# Substitutions in a nanobody directed at a DUF2750 domain-containing protein

Target, a DUF2750 domain-containing protein from Alteromonadales: MSELTEKQIAAIDSMSDQVRFDHLLKNIKQQQSVWTLANDSGCLLIDTGEEQCLLLFSHEQLAAYWGAQEHQEFQPLEIQLSVFTEKWLPGMANDGFYLACQPNLQGEAFVESPTEFAASFI

Starting nanobody (VHH): QLQLVESGGGLVQAGGSMRLSCAASGSFFNPDTGWHRQAPGKQRELVAAIVFSDTYYDDSVKGRFTISRDNTKNTVYLQMNSLKVEDTAVYYCARRKINSDDGYYWGQGTQVTVSS

In silico complex, binder last:
Amino acid sequence: MSELTEKQIAAIDSMSDQVRFDHLLKNIKQQQSVWTLANDSGCLLIDTGEEQCLLLFSHEQLAAYWGAQEHQEFQPLEIQLSVFTEKWLPGMANDGFYLACQPNLQGEAFVESPTEFAASFI
Amino acid sequence: QLQLVESGGGLVQAGGSMRLSCAASGSFFNPDTGWHRQAPGKQRELVAAIVFSDTYYDDSVKGRFTISRDNTKNTVYLQMNSLKVEDTAVYYCARRKINSDDGYYWGQGTQVTVSS
Repeated sequence: MSELTEKQIAAIDSMSDQVRFDHLLKNIKQQQSVWTLANDSGCLLIDTGEEQCLLLFSHEQLAAYWGAQEHQEFQPLEIQLSVFTEKWLPGMANDGFYLACQPNLQGEAFVESPTEFAASFI
Repeated sequence: QLQLVESGGGLVQAGGSMRLSCAASGSFFNPDTGWHRQAPGKQRELVAAIVFSDTYYDDSVKGRFTISRDNTKNTVYLQMNSLKVEDTAVYYCARRKINSDDGYYWGQGTQVTVSS
């Protein structure tokens, strides 16, 4: 398990949306897992006005830090990458949901369709 | 807090069709949703479920019932065709809790009565 320092968290937060997306892909491929925010009712969805997005994070600490800002009733949820790609992505594509990849604290993120996200793992 | 409200039940003649709806409150993604039913004097049983992109049907309804989901309305449907008297029951929609393994959120139920 890789833990991030406060300095590393700040560095990731300062990256552009595309660089945070690339960072997400690199880390989840290496870790074989991805993080989101959830509670008993379900996973947090953020509405961009056009899409409803599941939040994705490379690390538990990033999810927790982001959630602590305005979504305190949600907790980090770890998903094994194989389960995510084999079950979550097809289900979300069928439902018309999108992904907000490694959002910064201002809520900016690269938004990707489940189908195009899945292509990164072929 | 998640609330589930079923609608669409009622009286129908055998061989008929009926569509149940289950509206969910809030804006949550929950991949595991389904329909259960309970006939008088019997235990509640799973009828149909969607788990991510996979569907399940009880053998007694396979080919006659179709579960579907409309995420724009946060609603799950059960289309019931070729209804039989044996389908008479209270139908409940359910969503599996994500952060625990201890249960479901349940709706209040809707009565479906199939007359011969």

The target site combines a stretch of strand and loop, from Ala38 to Asp47, with a largely helical region from Lys87 to Phe97. The binder's CDR1 pairs with the backbone of target Cys43 and places Phe29 against target Leu45, Trp88, Met92 and Phe97. CDR2 meets target Lys87 and Trp88, CDR3 lies along target Asp40, and the framework reaches target Asp95. Numbering is sequential along each chain and follows no antibody scheme.

All structures and binding effects are computed rather than measured, and may be mistaken. Each mutant is compared with the parent sequence, the best design up to that point.

## p.Ser27Asn and p.Phe28Leu

For p.Ser27Asn with p.Phe28Leu in CDR1, the predicted call is better. Binder Asn27 keeps serine's hydrogen bond to target Gln52 and adds packing and hydrogen bonds with target Leu45, including backbone pairing. Binder Leu28 covers target Ser41, Gly42 and Phe74, as phenylalanine does, while framework Asn71 gains a hydrogen bond to target Asp95. This mutant alone cannot apportion the credit. Both substitutions enter the parent sequence.

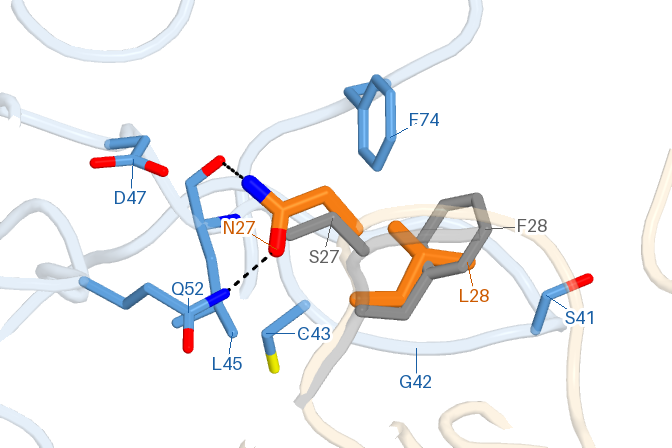
The p.Ser27Asn and p.Phe28Leu substitutions near target Ser41, Leu45, Gln52 and Phe74, with old side chains gray, new ones orange and target residues blue. Only one of the repeated predictions is pictured each time, with dashes for its possible hydrogen bonds; the description keeps to bonds found in a majority of the models.

## p.Asn30Ser

With p.Asn30Ser, predicted affinity stays about the same. In CDR1, Asn30 hydrogen-bonds to the backbone of target Ser41, which the shorter serine only grazes. That bond appears to contribute little, and the parent sequence keeps Asn30.

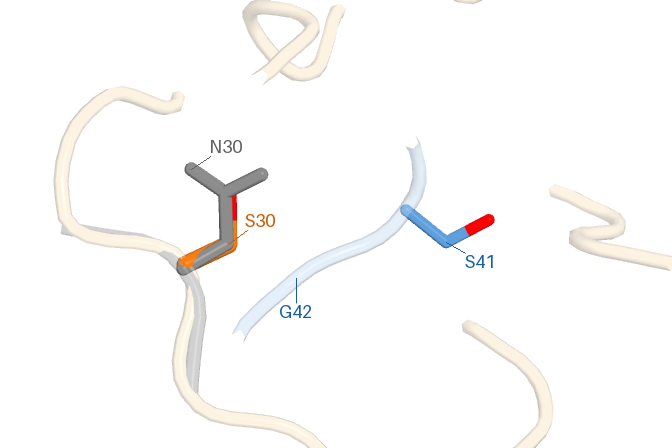
The p.Asn30Ser substitution beside target Ser41 and Gly42.

## p.Phe52Tyr

The p.Phe52Tyr substitution seems to hurt modelled binding. The CDR2 ring still rests against target Lys87 and Trp88, and tyrosine adds a hydrogen bond to Trp88, while binder Ser53 gains contact with target Pro90. However, binder Asp54 loses its salt bridge to target Lys87, and binder Asn71 loses a hydrogen bond to target Asp95. Accommodating the hydroxyl may cost more than its bond returns. Phe52 stays.

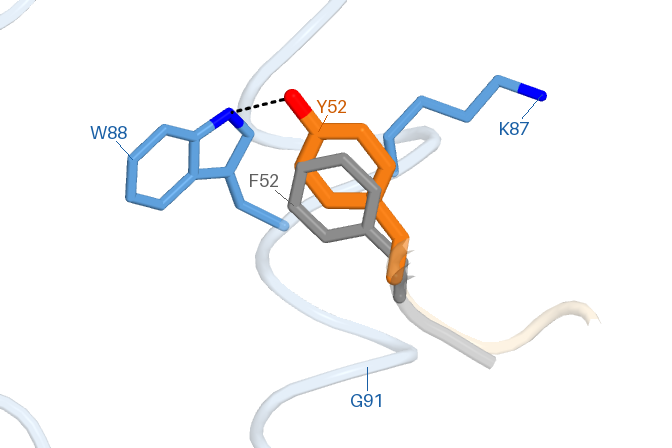
The p.Phe52Tyr substitution beside target Lys87, Trp88 and Gly91.

## p.Ser53Gly

The p.Ser53Gly mutant is expected to be less able to bind the target. In CDR2, Ser53 only brushes target Pro90, Gly91 and Asn94, and glycine keeps faint contact with the last two. The Asp54 salt bridge to target Lys87 and the Asn71 hydrogen bond to target Asp95 again disappear, possibly because glycine loosens the loop. Ser53 is retained.

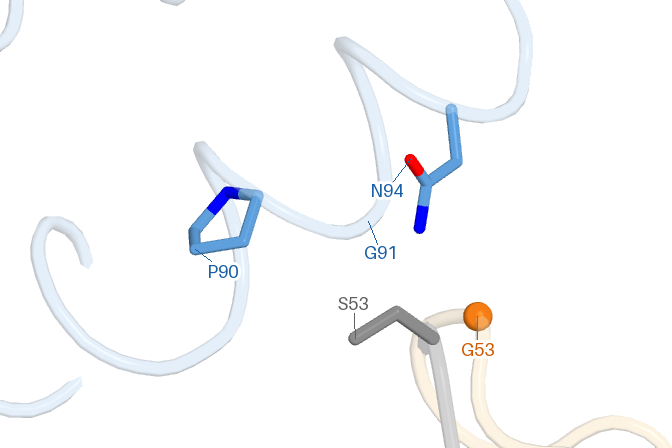
The p.Ser53Gly substitution near target Pro90, Gly91 and Asn94.

## p.Leu28Phe

In terms of predicted binding, the p.Leu28Phe mutant is impaired. Both side chains lie against target Ser41, Gly42 and Phe74, so the contacts do not explain the difference, although the smaller leucine may fit more easily. This reversion isolates position 28 and supports a contribution from leucine to the earlier paired gain. The parent sequence keeps Leu28.

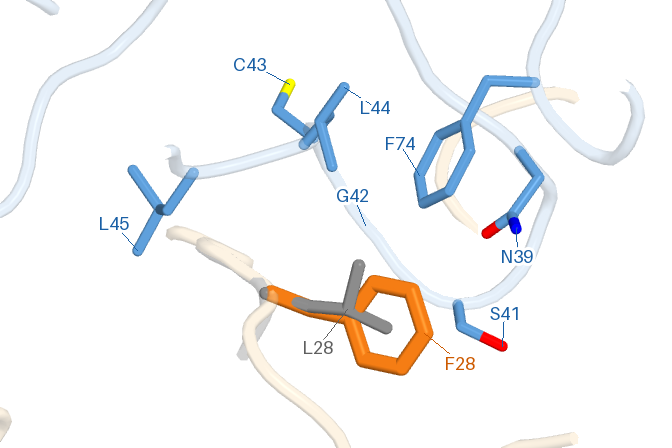
The p.Leu28Phe substitution near target Ser41, Gly42 and Phe74.

## p.Phe29Tyr

The prediction for p.Phe29Tyr is enhanced binding. Tyrosine preserves this CDR1 position's backbone hydrogen bond with target Cys43 and its packing against target Leu45, Trp88, Met92 and Phe97. An aromatic ring plausibly suits that hydrophobic patch, but the local contacts do not explain the hydroxyl's advantage. Farther away, binder Asn99 gains a hydrogen bond to the backbone of target Ala38. Tyr29 joins the parent sequence.

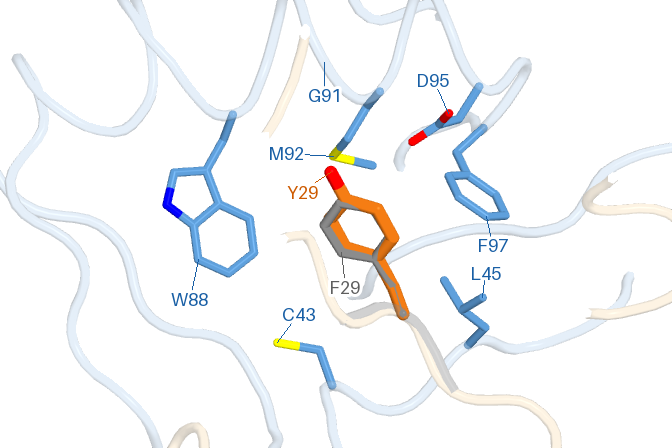
The p.Phe29Tyr substitution among target Cys43, Leu45, Trp88, Met92 and Phe97.

## p.Asn27Ser

For p.Asn27Ser, the computed call is no appreciable difference. Serine retains backbone pairing with target Leu45 but gives up asparagine's other contacts there and the hydrogen bond to target Gln52. Those side-chain interactions appear dispensable. Asn27 remains in the parent sequence.

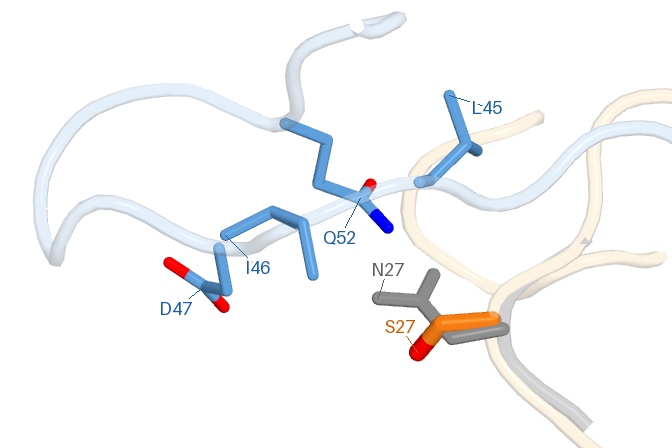
The p.Asn27Ser substitution near target Leu45, Ile46, Asp47 and Gln52.

## p.Asn99Asp

In the event of p.Asn99Asp, modelled affinity will probably stay put. In CDR3, Asn99 hydrogen-bonds to the backbone of target Ala38, lies against target Asn39 and Asp40, and bonds to Asp40 through its own backbone. Aspartate loses these interactions and brings a negative charge close to Asp40. The lack of a clear penalty suggests that asparagine's polar contacts bring little net benefit. The substitution is not adopted.

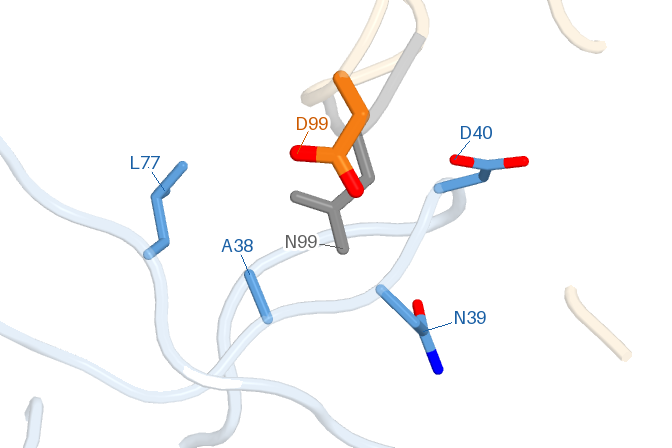
The p.Asn99Asp substitution near target Ala38, Asn39 and Asp40.

## p.Asn99Leu

The p.Asn99Leu substitution seems to help predicted binding. Leucine gives up the hydrogen bond to target Ala38 but keeps the backbone bond to Asp40 and spreads across target Ala38, Asn39, Asp40 and Gln75. Binder Ile98 also gains packing against Asp40. A nonpolar side chain may cover the carbon-bearing parts of this surface without the cost of stripping water from an amide. Leu99 is carried forward.

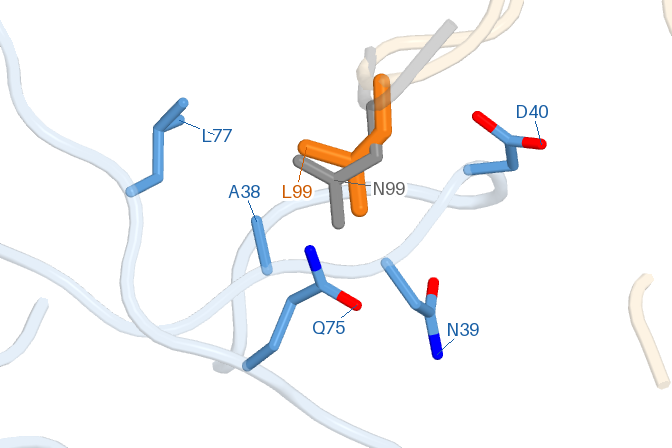
The p.Asn99Leu substitution near target Ala38, Asn39, Asp40 and Gln75.

## p.Asn27Ser and p.Tyr29Leu

Together, p.Asn27Ser and p.Tyr29Leu are expected to leave the nanobody far less able to bind. Binder Ser27 makes only marginal contact with target Leu45 and Gln52. Binder Leu29 keeps the backbone bond to target Cys43 and contact with Leu45, Met92 and Phe97, but loses Trp88. New packing of binder Leu28 against target Cys43, and of binder Phe52 against target Gly91, does not compensate. Given the earlier tolerance of Ser27, removal of the ring is the likelier cause. Neither substitution is kept.

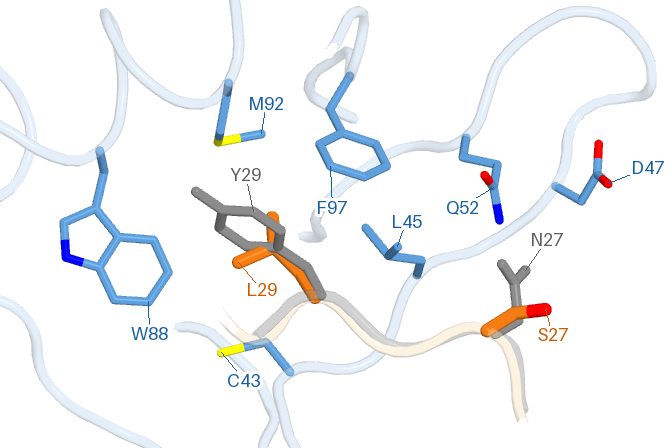
The p.Asn27Ser and p.Tyr29Leu substitutions near target Leu45, Gln52, Trp88 and Phe97.

## p.Tyr29Leu and p.Ser100Gly

In computed binding, the mutant combining p.Tyr29Leu and p.Ser100Gly is severely impaired. Here Leu29 retains all of tyrosine's partners, including target Trp88, and binder Phe52 again reaches target Gly91. In CDR3, glycine loses the hydrogen bonds that Ser100 makes to target Asp40, and that aspartate also loses packing from binder Lys97 and the backbone bond from binder Leu99. Poorer filling of the hydrophobic patch, a looser CDR3 or both could be responsible. The parent sequence is unchanged.

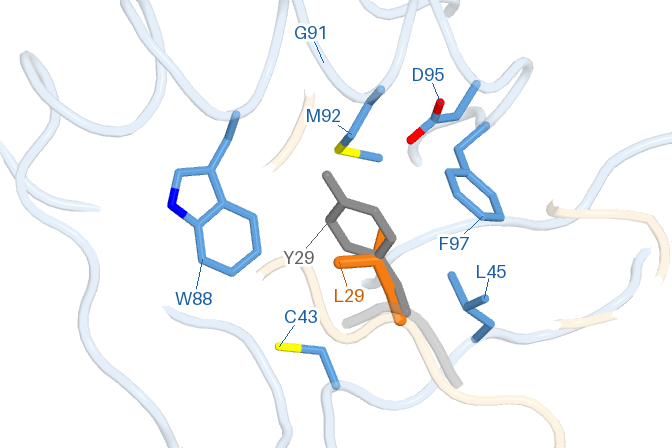
The p.Tyr29Leu substitution among target Cys43, Leu45, Trp88, Met92 and Phe97.

## p.Phe52Glu

The prediction for p.Phe52Glu is greatly reduced binding. Glutamate stays against target Lys87 without forming a salt bridge and loses contact with target Trp88, although binder Pro31 now meets that tryptophan. A carboxylate is probably a poor replacement for a ring that covers both the indole and the lysine's hydrocarbon stem. Phe52 is retained.

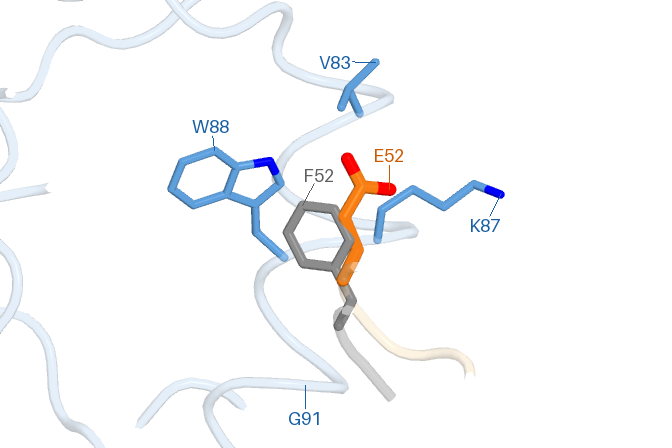
The p.Phe52Glu substitution near target Val83, Lys87, Trp88 and Gly91.

## p.Asn27Ser in the Leu99 background

For p.Asn27Ser in the current parent sequence, the predicted call is essentially no difference. This time serine keeps the hydrogen bond to target Gln52 and loses the interactions with target Leu45. Because the background matches that of the p.Asn27Ser and p.Tyr29Leu pair, the result points to Leu29 as the main source of that mutant's large decline. Asn27 stays.

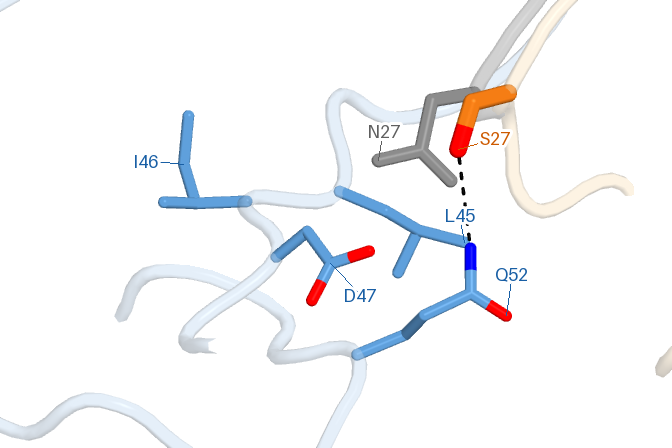
The p.Asn27Ser substitution beside target Leu45, Ile46, Asp47 and Gln52.

## p.Arg96Lys

With p.Arg96Lys, affinity is expected to hold roughly steady. Both side chains are positively charged, and either one only skims target Asp40, so this CDR3 exchange probably alters little at the interface. The parent sequence keeps Arg96.

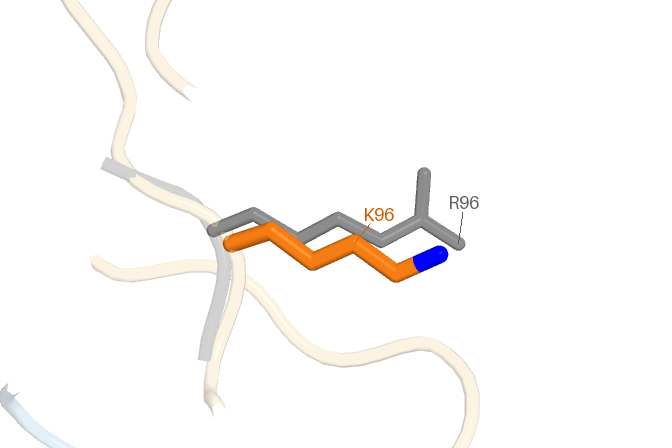
The p.Arg96Lys substitution, with no target residue near enough to be drawn.

## p.Tyr29Arg

The p.Tyr29Arg substitution seems to hurt predicted binding severely. No reliable bound arrangement emerges, so arginine's contacts cannot be described. Tyrosine sits among target Leu45, Trp88, Met92 and Phe97, where burying a charged group would presumably be costly. Tyr29 is retained.

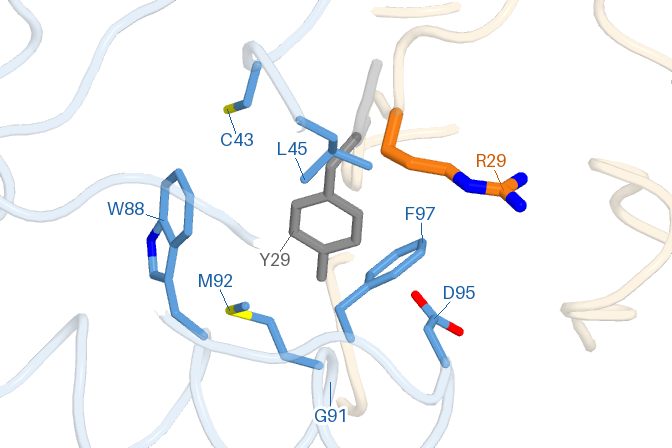
The p.Tyr29Arg substitution with target Leu45, Trp88, Met92, Asp95 and Phe97.

## p.Leu28Val

The p.Leu28Val mutant is predicted to be about as able to bind as the parent sequence. Valine keeps contact with target Ser41, Gly42 and Phe74 and adds Cys43, while packing is lost between binder Leu99 and target Asp40 and between binder Tyr105 and target Ser41. The position appears to accept either branched aliphatic residue more readily than phenylalanine. Leu28 stays.

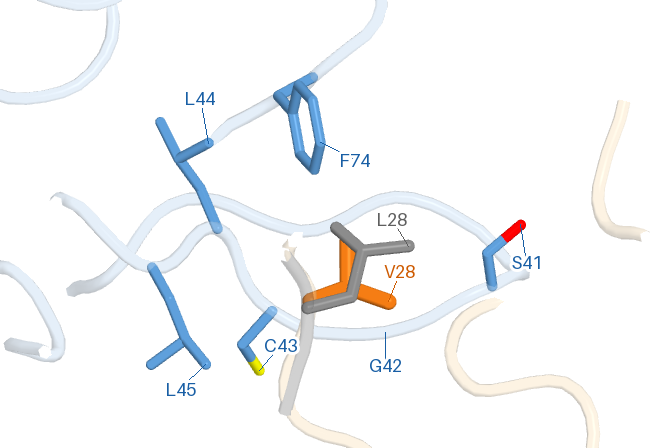
The p.Leu28Val substitution near target Ser41, Gly42, Cys43 and Phe74.

## p.Phe52Val and p.Ser100Lys

In modelled binding, the mutant carrying p.Phe52Val and p.Ser100Lys is greatly impaired. Binder Val52 still meets target Lys87 and Trp88, binder Pro31 gains contact with Trp88, and binder Ser53 gains packing and a hydrogen bond with Lys87. In CDR3, Lys100 replaces serine's hydrogen bonds to target Asp40 with packing and a salt bridge, but binder Lys97 and Ile98 no longer lie against that aspartate. The smaller side chain at 52 or a disturbed CDR3 could explain the decline, and this mutant does not separate them. Neither substitution is adopted.

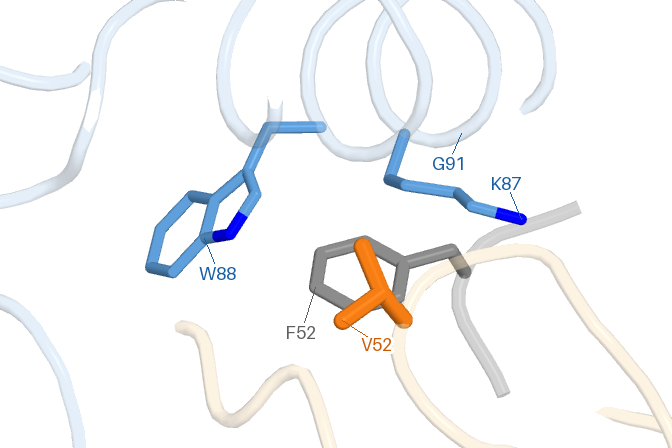
The p.Phe52Val substitution beside target Lys87, Trp88 and Gly91.

## Final design

The best design carries p.Ser27Asn, p.Phe28Leu, p.Phe29Tyr and p.Asn99Leu. It is predicted to bind far better than the starting nanobody, with moderate confidence in the modelled interface.

Final sequence: QLQLVESGGGLVQAGGSMRLSCAASGNLYNPDTGWHRQAPGKQRELVAAIVFSDTYYDDSVKGRFTISRDNTKNTVYLQMNSLKVEDTAVYYCARRKILSDDGYYWGQGTQVTVSS

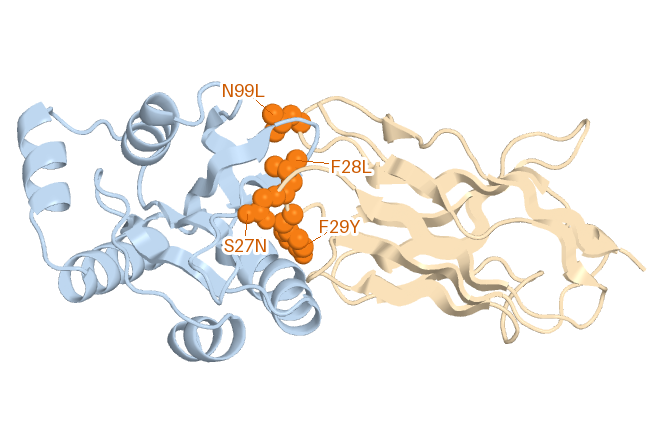
The final complex, with the target pale blue, the binder pale orange and side chains that differ from the start as orange spheres.

## What the target wants from a binder

The predictions favor a CDR1 that pairs with the target backbone at Cys43 and presents an aromatic ring, preferably tyrosine, from binder position 29 to target Leu45, Trp88, Met92 and Phe97. Beside it, position 28 suits leucine or valine, and positions 27 and 30 each accept asparagine or serine. In CDR2, they favor Phe52 against target Lys87 and Trp88, followed by Ser53. In CDR3, leucine is preferred at 99 over asparagine or aspartate, within a stretch from Lys97 to Ser100 that surrounds target Asp40. Framework Arg69 and Asn71 engage target Asp95, although no mutant tests them directly.

The predictions disfavor arginine and probably leucine at binder position 29, phenylalanine at 28, glutamate or tyrosine at 52, and glycine at 53. Valine at 52 and glycine or lysine at 100 are suspect, but occur only in paired substitutions. Overall, well-fitted aromatic and aliphatic side chains appear to count for more in predicted binding than additional side-chain hydrogen bonds.